# Mutational analysis of an antibody Fv against 6-carboxy-5,6,7,8-tetrahydropterin synthase

The target was 6-carboxy-5,6,7,8-tetrahydropterin synthase from Clostridium.

Target sequence: MFTYEVIKKVKFDAAHFIPEYKGKCRNIHGHTWFVEAGVKGNKLENGMLFDFTILKKELKSICDEFDHKFLNELEEFKELAPTAENIGRVIYEKIEDKLDKGLELSFIKVFENPDSWVTVTKD

Starting Fv, numbered sequentially along each chain: VH: QVQLQQPGAELVKPGTSMKLSCKASGYPFTAAIMHWVKQRPGQGLEWIGMIYPAIGRAKYNENFKSKATLTVDKSSSTAYMQFSSLTSEDSAVYYCVRQEILFSIDDELKVYWGQGTTLTVSS VL: DIVLTQSPASLAVSLGQRATISCRASESVTHSRRNFMHWYQQKPGQPPKLLIFRASQLQSGIPVRFSGSGSRTDFTLTINPVEADDVATYYCHQDTVKSDTFGSGTKLEIK

Here is the predicted structure of the unmutated complex.
């Protein structure tokens, strides 16, 4: 039995600051963020796990909402510090709400740079 | 314990400018957002604006952009609201309100109100 | 700005009965599974006191007879049963990034 996983990756450029924690205060700084979303399954229709354009469309739409923004001023982060962990959780929930109920998210990865990331899963 | 100290009353002449203070203690000053709210006698609440103390960045209600300027002094943990040219319409109670920035999306909202400054603008 | 229309403007309820206060937003205040809608109680000479946050979550220290419901544009504060200590003005409050606005208030009285 084979299992398949489709992964889509997008990027956005955004600034954020993380509020003071343990006496450190950080200024605004910008990142190029990379986000990967994975969908996993073992049933194919017409040789495909599902219509991959749905995942691409929704992931890109969410990342476009963040692109060229100061994340702290977005509704998602008005009350919540925009850490990579929290950004990942927010993106996970936004995609989960937009995808058809027949699609199951496997993970969201948020990259602060190409070599450093946080993976968000829901078990 | 969180405390927000505001002067109880201020009496000023029309046409002057002045600065209301809100001295914060019991929390890291830069780990929260400071809001300002106006309430005229016997009337409802009007949001004036907010400031991120860590970076000095403020946002304003459109109706107050020409009336109020929000600043902070990090060294004294004090937020300020400065009025331009006061009129009798500015007579009200002014509250400072601390909103904690959360590090977990599931945390309870934490909002603390000052006792308010009663500003009287009279000829 | 997101306009909050609160109804009724005043409400008289017998002790032990149910009070229901409505708040309608001109645009959705629901985003990322969270309702940016809150309820405050204000008594004369005091600052507002947070009762309900994110539409339905009870603030620590607030009696369970206060409850909130709703999503998107339509929200309700329920007080059941009403007690004498509940005489106050109640405000809905939305804090989305588009604007931060309050409803016009509902005065609750005991009849």
């Amino acid at each position: 039995m084979f299992t398949y996983e489709v992964i889509k990756k997008v990027k956005f450029d955004a600034a954020h600051f993380i509020p003071e924690y343990k006496g450190k205060c950080r200024n605004i700084h910008g990142h190029t963020w990379f986000v990967e979303a994975g969908v996993k399954g073992n049933k194919l229709e017409n040789g495909m796990l599902f219509d991959f354009t749905i995942l691409k469309k929704e992931l890109k739409s969410i990342c476009d909402e963040f692109d060229h923004k100061f994340l702290n001023e977005l509704e998602e982060f008005k009350e919540l510090a925009p850490t990579a962990e929290n950004i990942g959780r927010v993106i996970y929930e936004k995609i989960e709400d937009k995808l058809d109920k027949g699609l199951e998210l496997s993970f969201i990865k948020v990259f602060e740079n190409p070599d450093s990331w946080v993976t968000v899963t829901k078990d | 314990q969180v405390q927000l100290q505001q002067p109880g009353a201020e009496l000023v002449k029309p046409g002057t400018s002045m600065k209301l203070s809100c001295k914060a203690s019991g929390y890291p000053f830069t780990a929260a957002i400071m809001h300002w709210v106006k309430q005229r006698p016997g009337q409802g609440l009007e949001w004036i604006g907010m400031i991120y103390p860590a970076i000095g960045r403020a946002k304003y209600n459109e109706n107050f952009k020409s009336k109020a300027t929000l600043t902070v002094d990090k060294s004294s943990s004090t937020a300020y609201m400065q009025f331009s040219s006061l009129t009798s319409e500015d007579s009200a109670v002014y509250y400072c309100v601390r909103q904690e920035i959360l590090f977990s999306i599931d945390d309870e909202l934490k909002v603390y109100w000052g006792q308010g400054t009663t500003l009287t603008v009279s000829s | 700005d997101i306009v909050l229309t609160q109804s009724p403007a005043s409400l008289a309820v017998s002790l032990g009965q149910r009070a229901t206060i409505s708040c309608r937003a001109s645009e959705s205040v629901t985003h990322s599974r969270r309702n940016f809608m809150h309820w405050y109680q204000q008594k004369p000479g005091q600052p507002p006191k947070l009762l309900i946050f994110r539409a339905s979550q009870l603030q620590s220290g607030i009696p369970v007879r206060f409850s909130g419901s709703g999503s998107r544009t339509d929200f309700t504060l329920t007080i059941n049963p009403v007690e004498a200590d509940d005489v106050a003005t109640y405000y809905c409050h939305q804090d989305t990034v588009k604007s931060d606005t309050f409803g016009s208030g509902t005065k609750l009285e005991i009849k």

Every structure and binding outcome below was predicted, and none came from measurement.

(1) The first variant carried heavy I101V/I105T/D106I/L109I in CDR-H3. Originally, I101 contacted target P19 and A81, I105 lay against target L80 and R89, D106 formed a salt bridge with that arginine, and L109 touched target E79. Carrying these mutations, the binder was predicted to attach less firmly, and the starting design remained the parent sequence. Heavy V101 and I109 preserved their contacts and T105 hydrogen-bonded to target R89, but I106 had no stable partner. Losing the salt bridge was a plausible cause, although it was not tested alone.

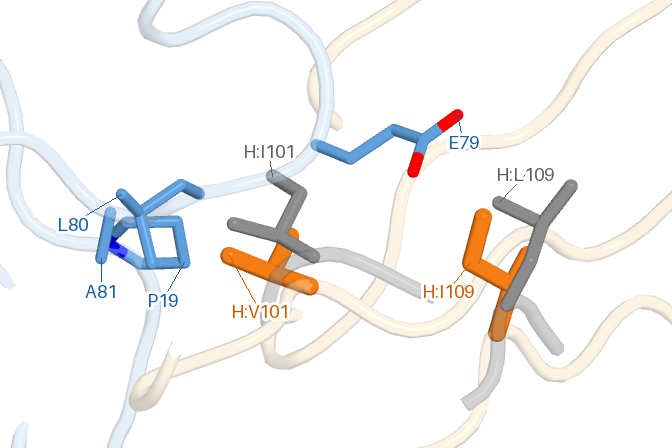
Heavy I101V/L109I with target P19, E79, L80 and A81, showing old side chains in gray, new ones in orange and target residues in blue. Each close-up shows one of several predicted models, with close polar atoms joined by dashes; the text counts only contacts that most of the models share.

(2) Heavy A31L enlarged a CDR-H1 residue that only grazed target P19 and E20. The prediction marked it as probably a worse binder, and it was not retained. The variant could not be placed reliably on the target, so no contacts were available to explain the result.

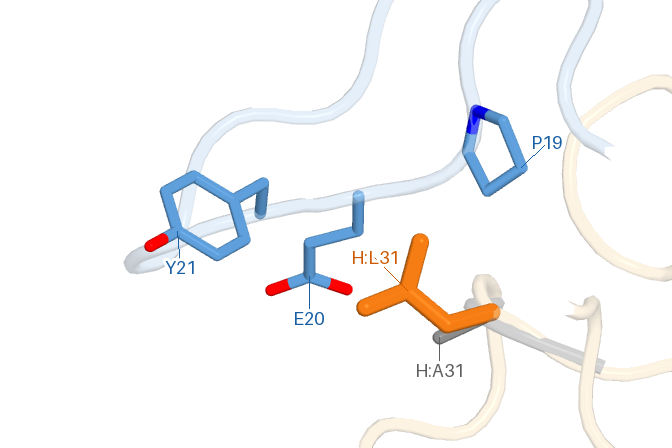
Heavy A31L, overlaid on the parent pose, with target P19, E20 and Y21.

(3) Light R33H replaced a CDR-L1 arginine that contacted target E93 and formed salt bridges with E96 and D97, close to the target's like-charged K122. Our calculations indicated that it disfavored complex formation, and the arginine was kept. The binding geometry was uncertain, but a shorter, mostly neutral histidine probably suited this acidic helix less well.

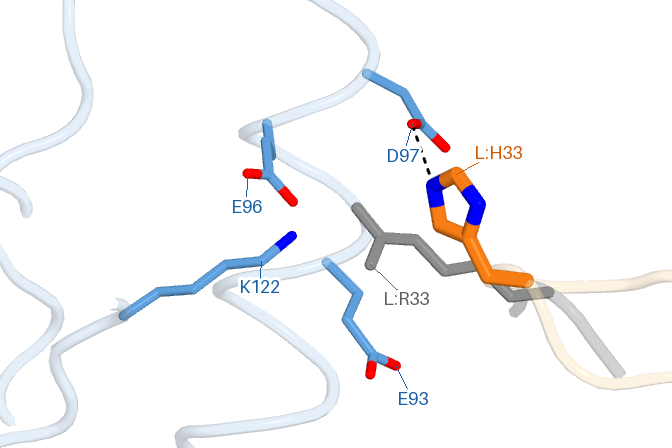
Light R33H with target E93, E96, D97 and K122.

(4) Light H31D/S32Q altered the same loop, where H31 rested on target E75 and S32 brushed target E76, V90, E93 and K94. Adding the pair was expected to make binding much weaker, and it was discarded. No dependable model of the complex emerged. Aspartate may have been repelled by the nearby glutamates, or glutamine may have crowded the site.

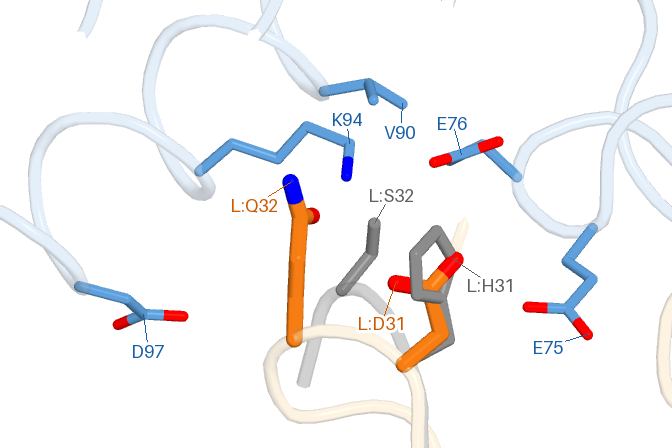
Light H31D/S32Q, overlaid on the parent pose, with target E75, E76, V90, K94 and D97.

(5) Heavy L109R changed the CDR-H3 leucine lying against target E79. In terms of predicted binding, it was an improvement, and the variant became the parent sequence. The arginine formed a salt bridge with target E79, which also gained a hydrogen bond from heavy Q99. The carboxylate was apparently better served by charged and polar partners than by leucine.

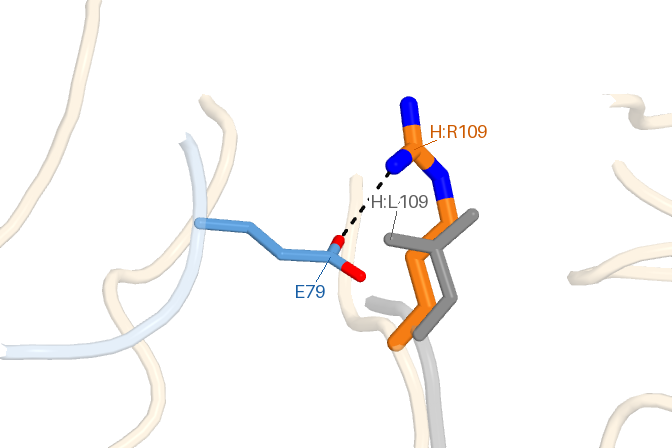
Heavy L109R with target E79.

(6) Heavy Q99L was combined with light D95T. The CDR-H3 glutamine had hydrogen-bonded to target E79, while the CDR-L3 aspartate sat near that same negative charge and made a backbone hydrogen bond to target K78. On this prediction, the pair would make binding stronger, and both were carried forward. Heavy L99 packed against target E79 and light T95 kept the backbone bond, although target E79 lost its packing with heavy L102 and its salt bridge with light R54. Relief of charge repulsion may have outweighed these losses, but neither mutation was examined separately.

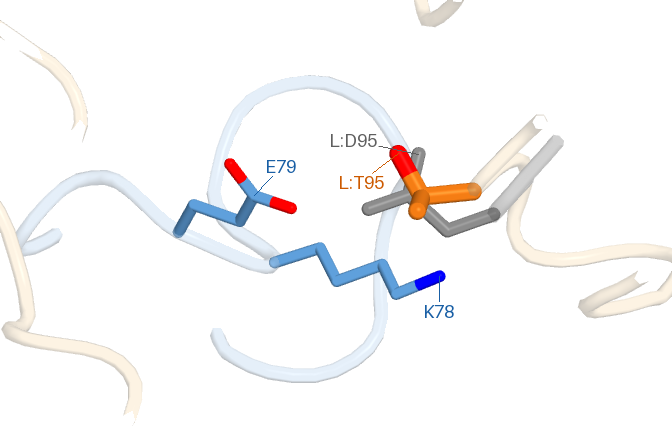
Light D95T with target K78 and E79.

(7) Heavy P28G/F103D/R109P was combined with light T95D. Heavy P28 had skimmed target E20, heavy F103 had contacted target P19 and A81 with a backbone hydrogen bond to N86, and heavy R109 had paired with target E79. Light T95 had bonded through its backbone to target K78. With these mutations, the binder was predicted to attach far less firmly, and none was kept. The complex could not be modelled with confidence. Possible causes included lost aromatic packing, removal of the salt bridge and renewed repulsion near target E79.

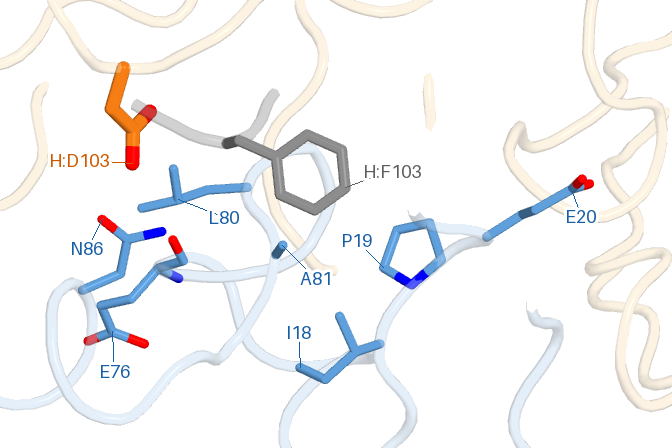
Heavy F103D, overlaid on the parent pose, with target I18, P19, E20, E76, L80, A81 and N86.

(8) Heavy A31L/I105P was combined with light H31S/V97S. Heavy A31 had scarcely reached target P19 and E20, and heavy I105 had rested on target L80 and R89. Light H31 had contacted target E75 and hydrogen-bonded to E76, while light V97 had touched target L74, E75 and K78, with a backbone bond to E75. The prediction marked this variant as probably a better binder, and it became the parent sequence. Heavy L31 now packed against target P19 and E20, and heavy P105 preserved the isoleucine's contacts. Light S31 hydrogen-bonded to target E76 and K94, and light S97 still touched target L74 and E75. Target K78 gained contacts with heavy M50 and Y52, while heavy A54 and I55 lost some packing. Because heavy A31L alone had been unfavorable, its effect probably depended on the accompanying mutations, which may have reseated the Fv.

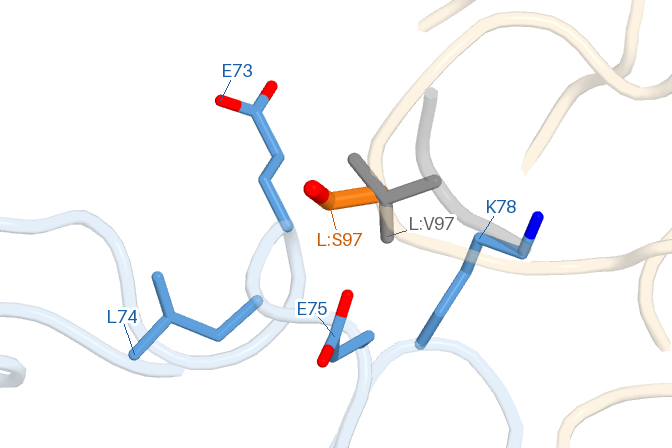
Light V97S with target E73, L74, E75 and K78.

(9) Heavy Y52H/E100K was combined with light S31L/T96F. Heavy Y52, in CDR-H2, had lain against target F17 and hydrogen-bonded to the target backbone at N72 and K78, whereas heavy E100 had hardly touched target E79. Light S31 had bonded to target E76 and K94, and the light T96 backbone to target K78. Adding these mutations was expected to weaken binding greatly, and the parent sequence stood. No reliable pose was obtained. Losing the tyrosine and serine hydroxyls, or adding bulk to the light chain, could have been responsible.

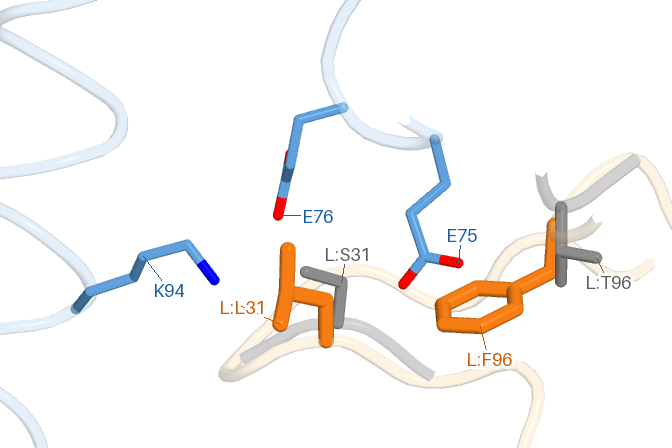
Light S31L/T96F, overlaid on the parent pose, with target E75, E76 and K94.

(10) Light Q57N shortened a CDR-L2 residue with no persistent target contact. In predicted binding, it was neither a clear gain nor a clear loss, and it was not adopted. Asparagine also made no stable contact, consistent with a conservative change outside the interface.

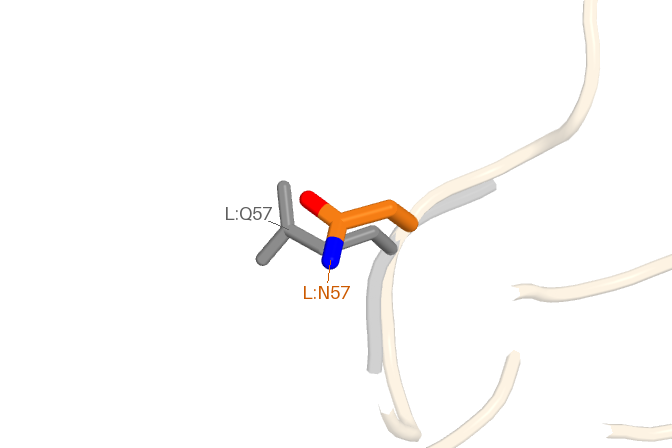
Light Q57N, with no target residue near enough to be drawn.

(11) Heavy S104E/P105I changed adjacent CDR-H3 residues. The serine had lightly touched target L80 and N86, and the proline had packed against target L80 and R89. Our calculations indicated that the pair strongly disfavored complex formation, and it was rejected. Heavy E104 only grazed target L80, heavy I105 made no lasting contact, and heavy D106 lost its salt bridge with target R89. Heavy Y52 and R57 also lost contacts. Since isoleucine had fitted position 105 in earlier designs, the glutamate was the likelier source of disruption, perhaps by placing a charge beside a target leucine.

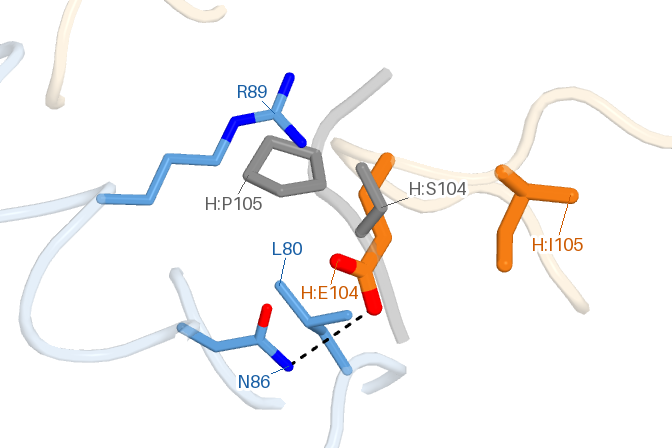
Heavy S104E/P105I, with the parent overlaid on the variant pose, beside target L80, N86 and R89.

(12) Heavy Y52K was combined with light S31G/R34T/S97E. Heavy Y52 had engaged target F17, N72 and K78. In the light chain, S31 had bonded to target E76 and K94, R34 had formed salt bridges with target E76 and E93, and S97 had touched target L74 and E75. Carrying this set, the binder was predicted to attach much less firmly, and the parent sequence was retained. Its position on the target was unresolved. Beyond the loss of the tyrosine, removing a positive charge and adding a negative one probably matched the acidic surface poorly.

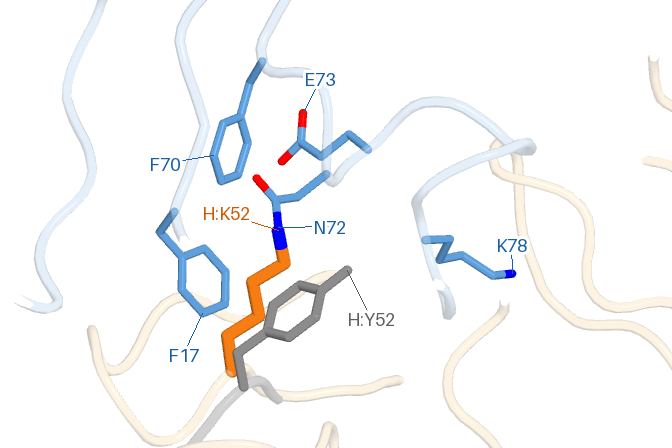
Heavy Y52K, overlaid on the parent pose, with target F17, F70, N72, E73 and K78.

(13) Heavy R57V replaced a CDR-H2 arginine that contacted target I28 and F70 and formed a salt bridge with target E73. On this prediction, the mutation would leave binding about the same, and it was not carried forward. Valine only brushed target I28, while light S31 gained a hydrogen bond to target E75. The salt bridge may have contributed little, or the new bond may have offset its loss.

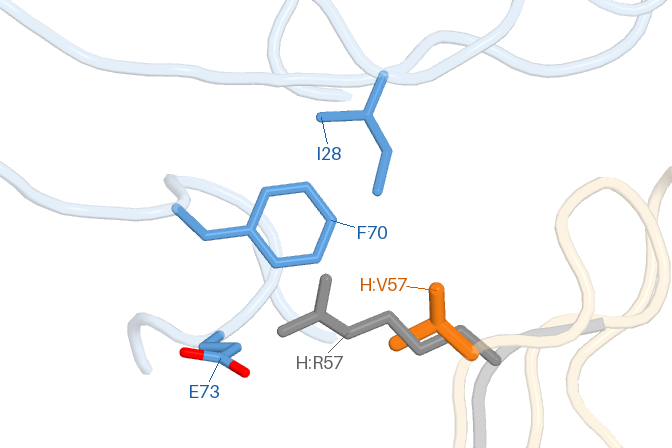
Heavy R57V with target I28, F70 and E73.

(14) Heavy Y52N was combined with light S31P/T96A/S97R. Heavy Y52 had contacted target F17, N72 and K78, and light S31 had contacted target E75, E76 and K94. Light T96 had made a backbone bond to target K78, and light S97 had rested on target L74 and E75. Adding these mutations was expected to make binding far weaker, and they were dropped. Heavy N52 and light P31 had no stable contacts, light A96 and R97 only skimmed target E75, and light R33 lost packing against target E93 and D97. The missing hydrogen bonds and aromatic contact probably contributed, although their shares could not be separated.

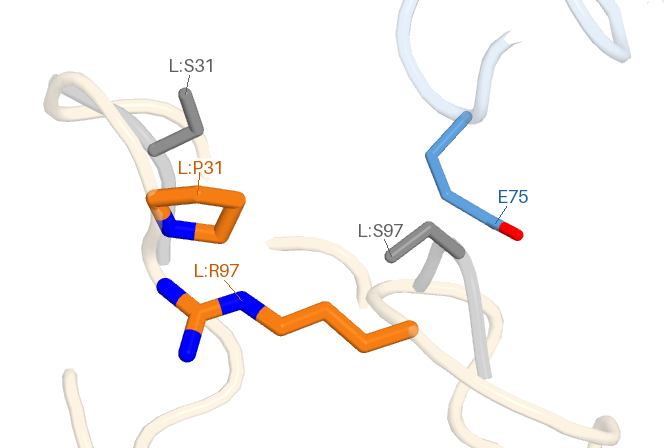
Light S31P/S97R, with the parent overlaid on the variant pose, beside target E75.

(15) Heavy I101P replaced the CDR-H3 isoleucine that contacted target P19 and A81. In terms of predicted binding, it was a step backward, and the isoleucine was kept. Proline reached target P19 but not A81, heavy L31 lost its packing against target E20, and heavy M50 and Y52 disengaged from target K78. Proline's shorter reach and constrained backbone may have shifted the neighboring loops.

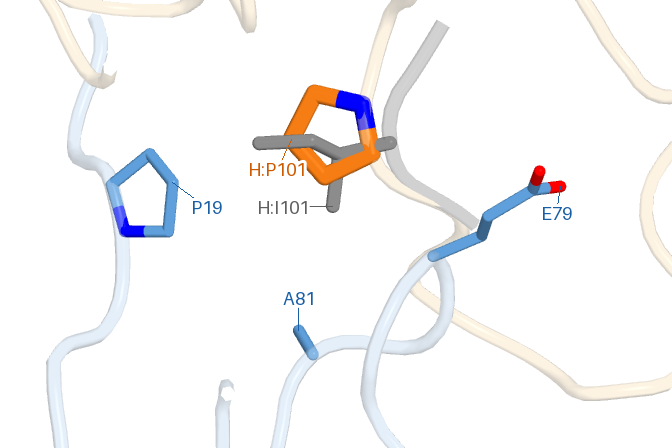
Heavy I101P with target P19, E79 and A81.

The best design overall was variant 8, which carried heavy A31L/Q99L/I105P/L109R and light H31S/D95T/V97S. It was predicted to bind far better than the starting design, and its interface was modelled with confidence.

Final sequence: VH: QVQLQQPGAELVKPGTSMKLSCKASGYPFTLAIMHWVKQRPGQGLEWIGMIYPAIGRAKYNENFKSKATLTVDKSSSTAYMQFSSLTSEDSAVYYCVRLEILFSPDDERKVYWGQGTTLTVSS VL: DIVLTQSPASLAVSLGQRATISCRASESVTSSRRNFMHWYQQKPGQPPKLLIFRASQLQSGIPVRFSGSGSRTDFTLTINPVEADDVATYYCHQTTSKSDTFGSGTKLEIK

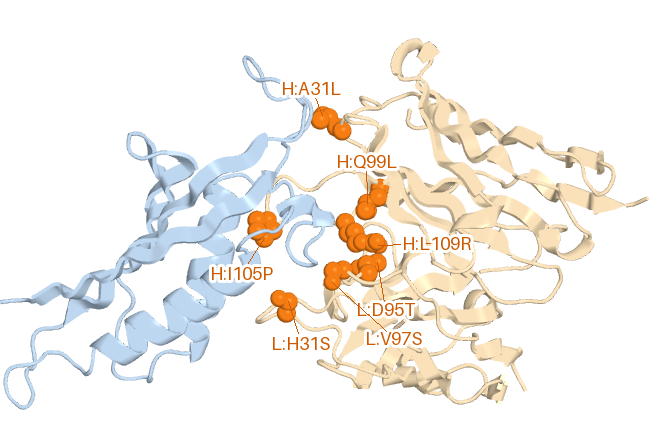
The final complex, with the target in pale blue, the binder in pale orange and side chains that differ from the start as orange spheres.

The predictions favored positive charge opposite the target's acidic residues. The clearest cases were arginine at heavy 109, facing target E79, and at light 33, facing target E96 and D97, each supported by a single mutation. Heavy R57, by contrast, was replaceable by valine. Combined mutations gave weaker support for light R34, for heavy D106 opposite target R89, and for small, neutral polar residues at light 31, 95 and 97.

The predictions also favored hydrophobic cover of target P19 and A81 by heavy I101 and, less certainly, F103, with the intervening heavy L102 bonded backbone to backbone with target E79 and A81. Leucines at heavy 31 and 99 and proline at heavy 105 supplied packing but were favored only in combinations. Tyrosine appeared well suited to heavy 52, offering a ring to target F17 and a hydroxyl to the target backbone, although it was never mutated alone. Changes to avoid on this evidence were proline at heavy 101 and, more tentatively, acidic residues at heavy 103 and 104 or at light 31, 95 and 97.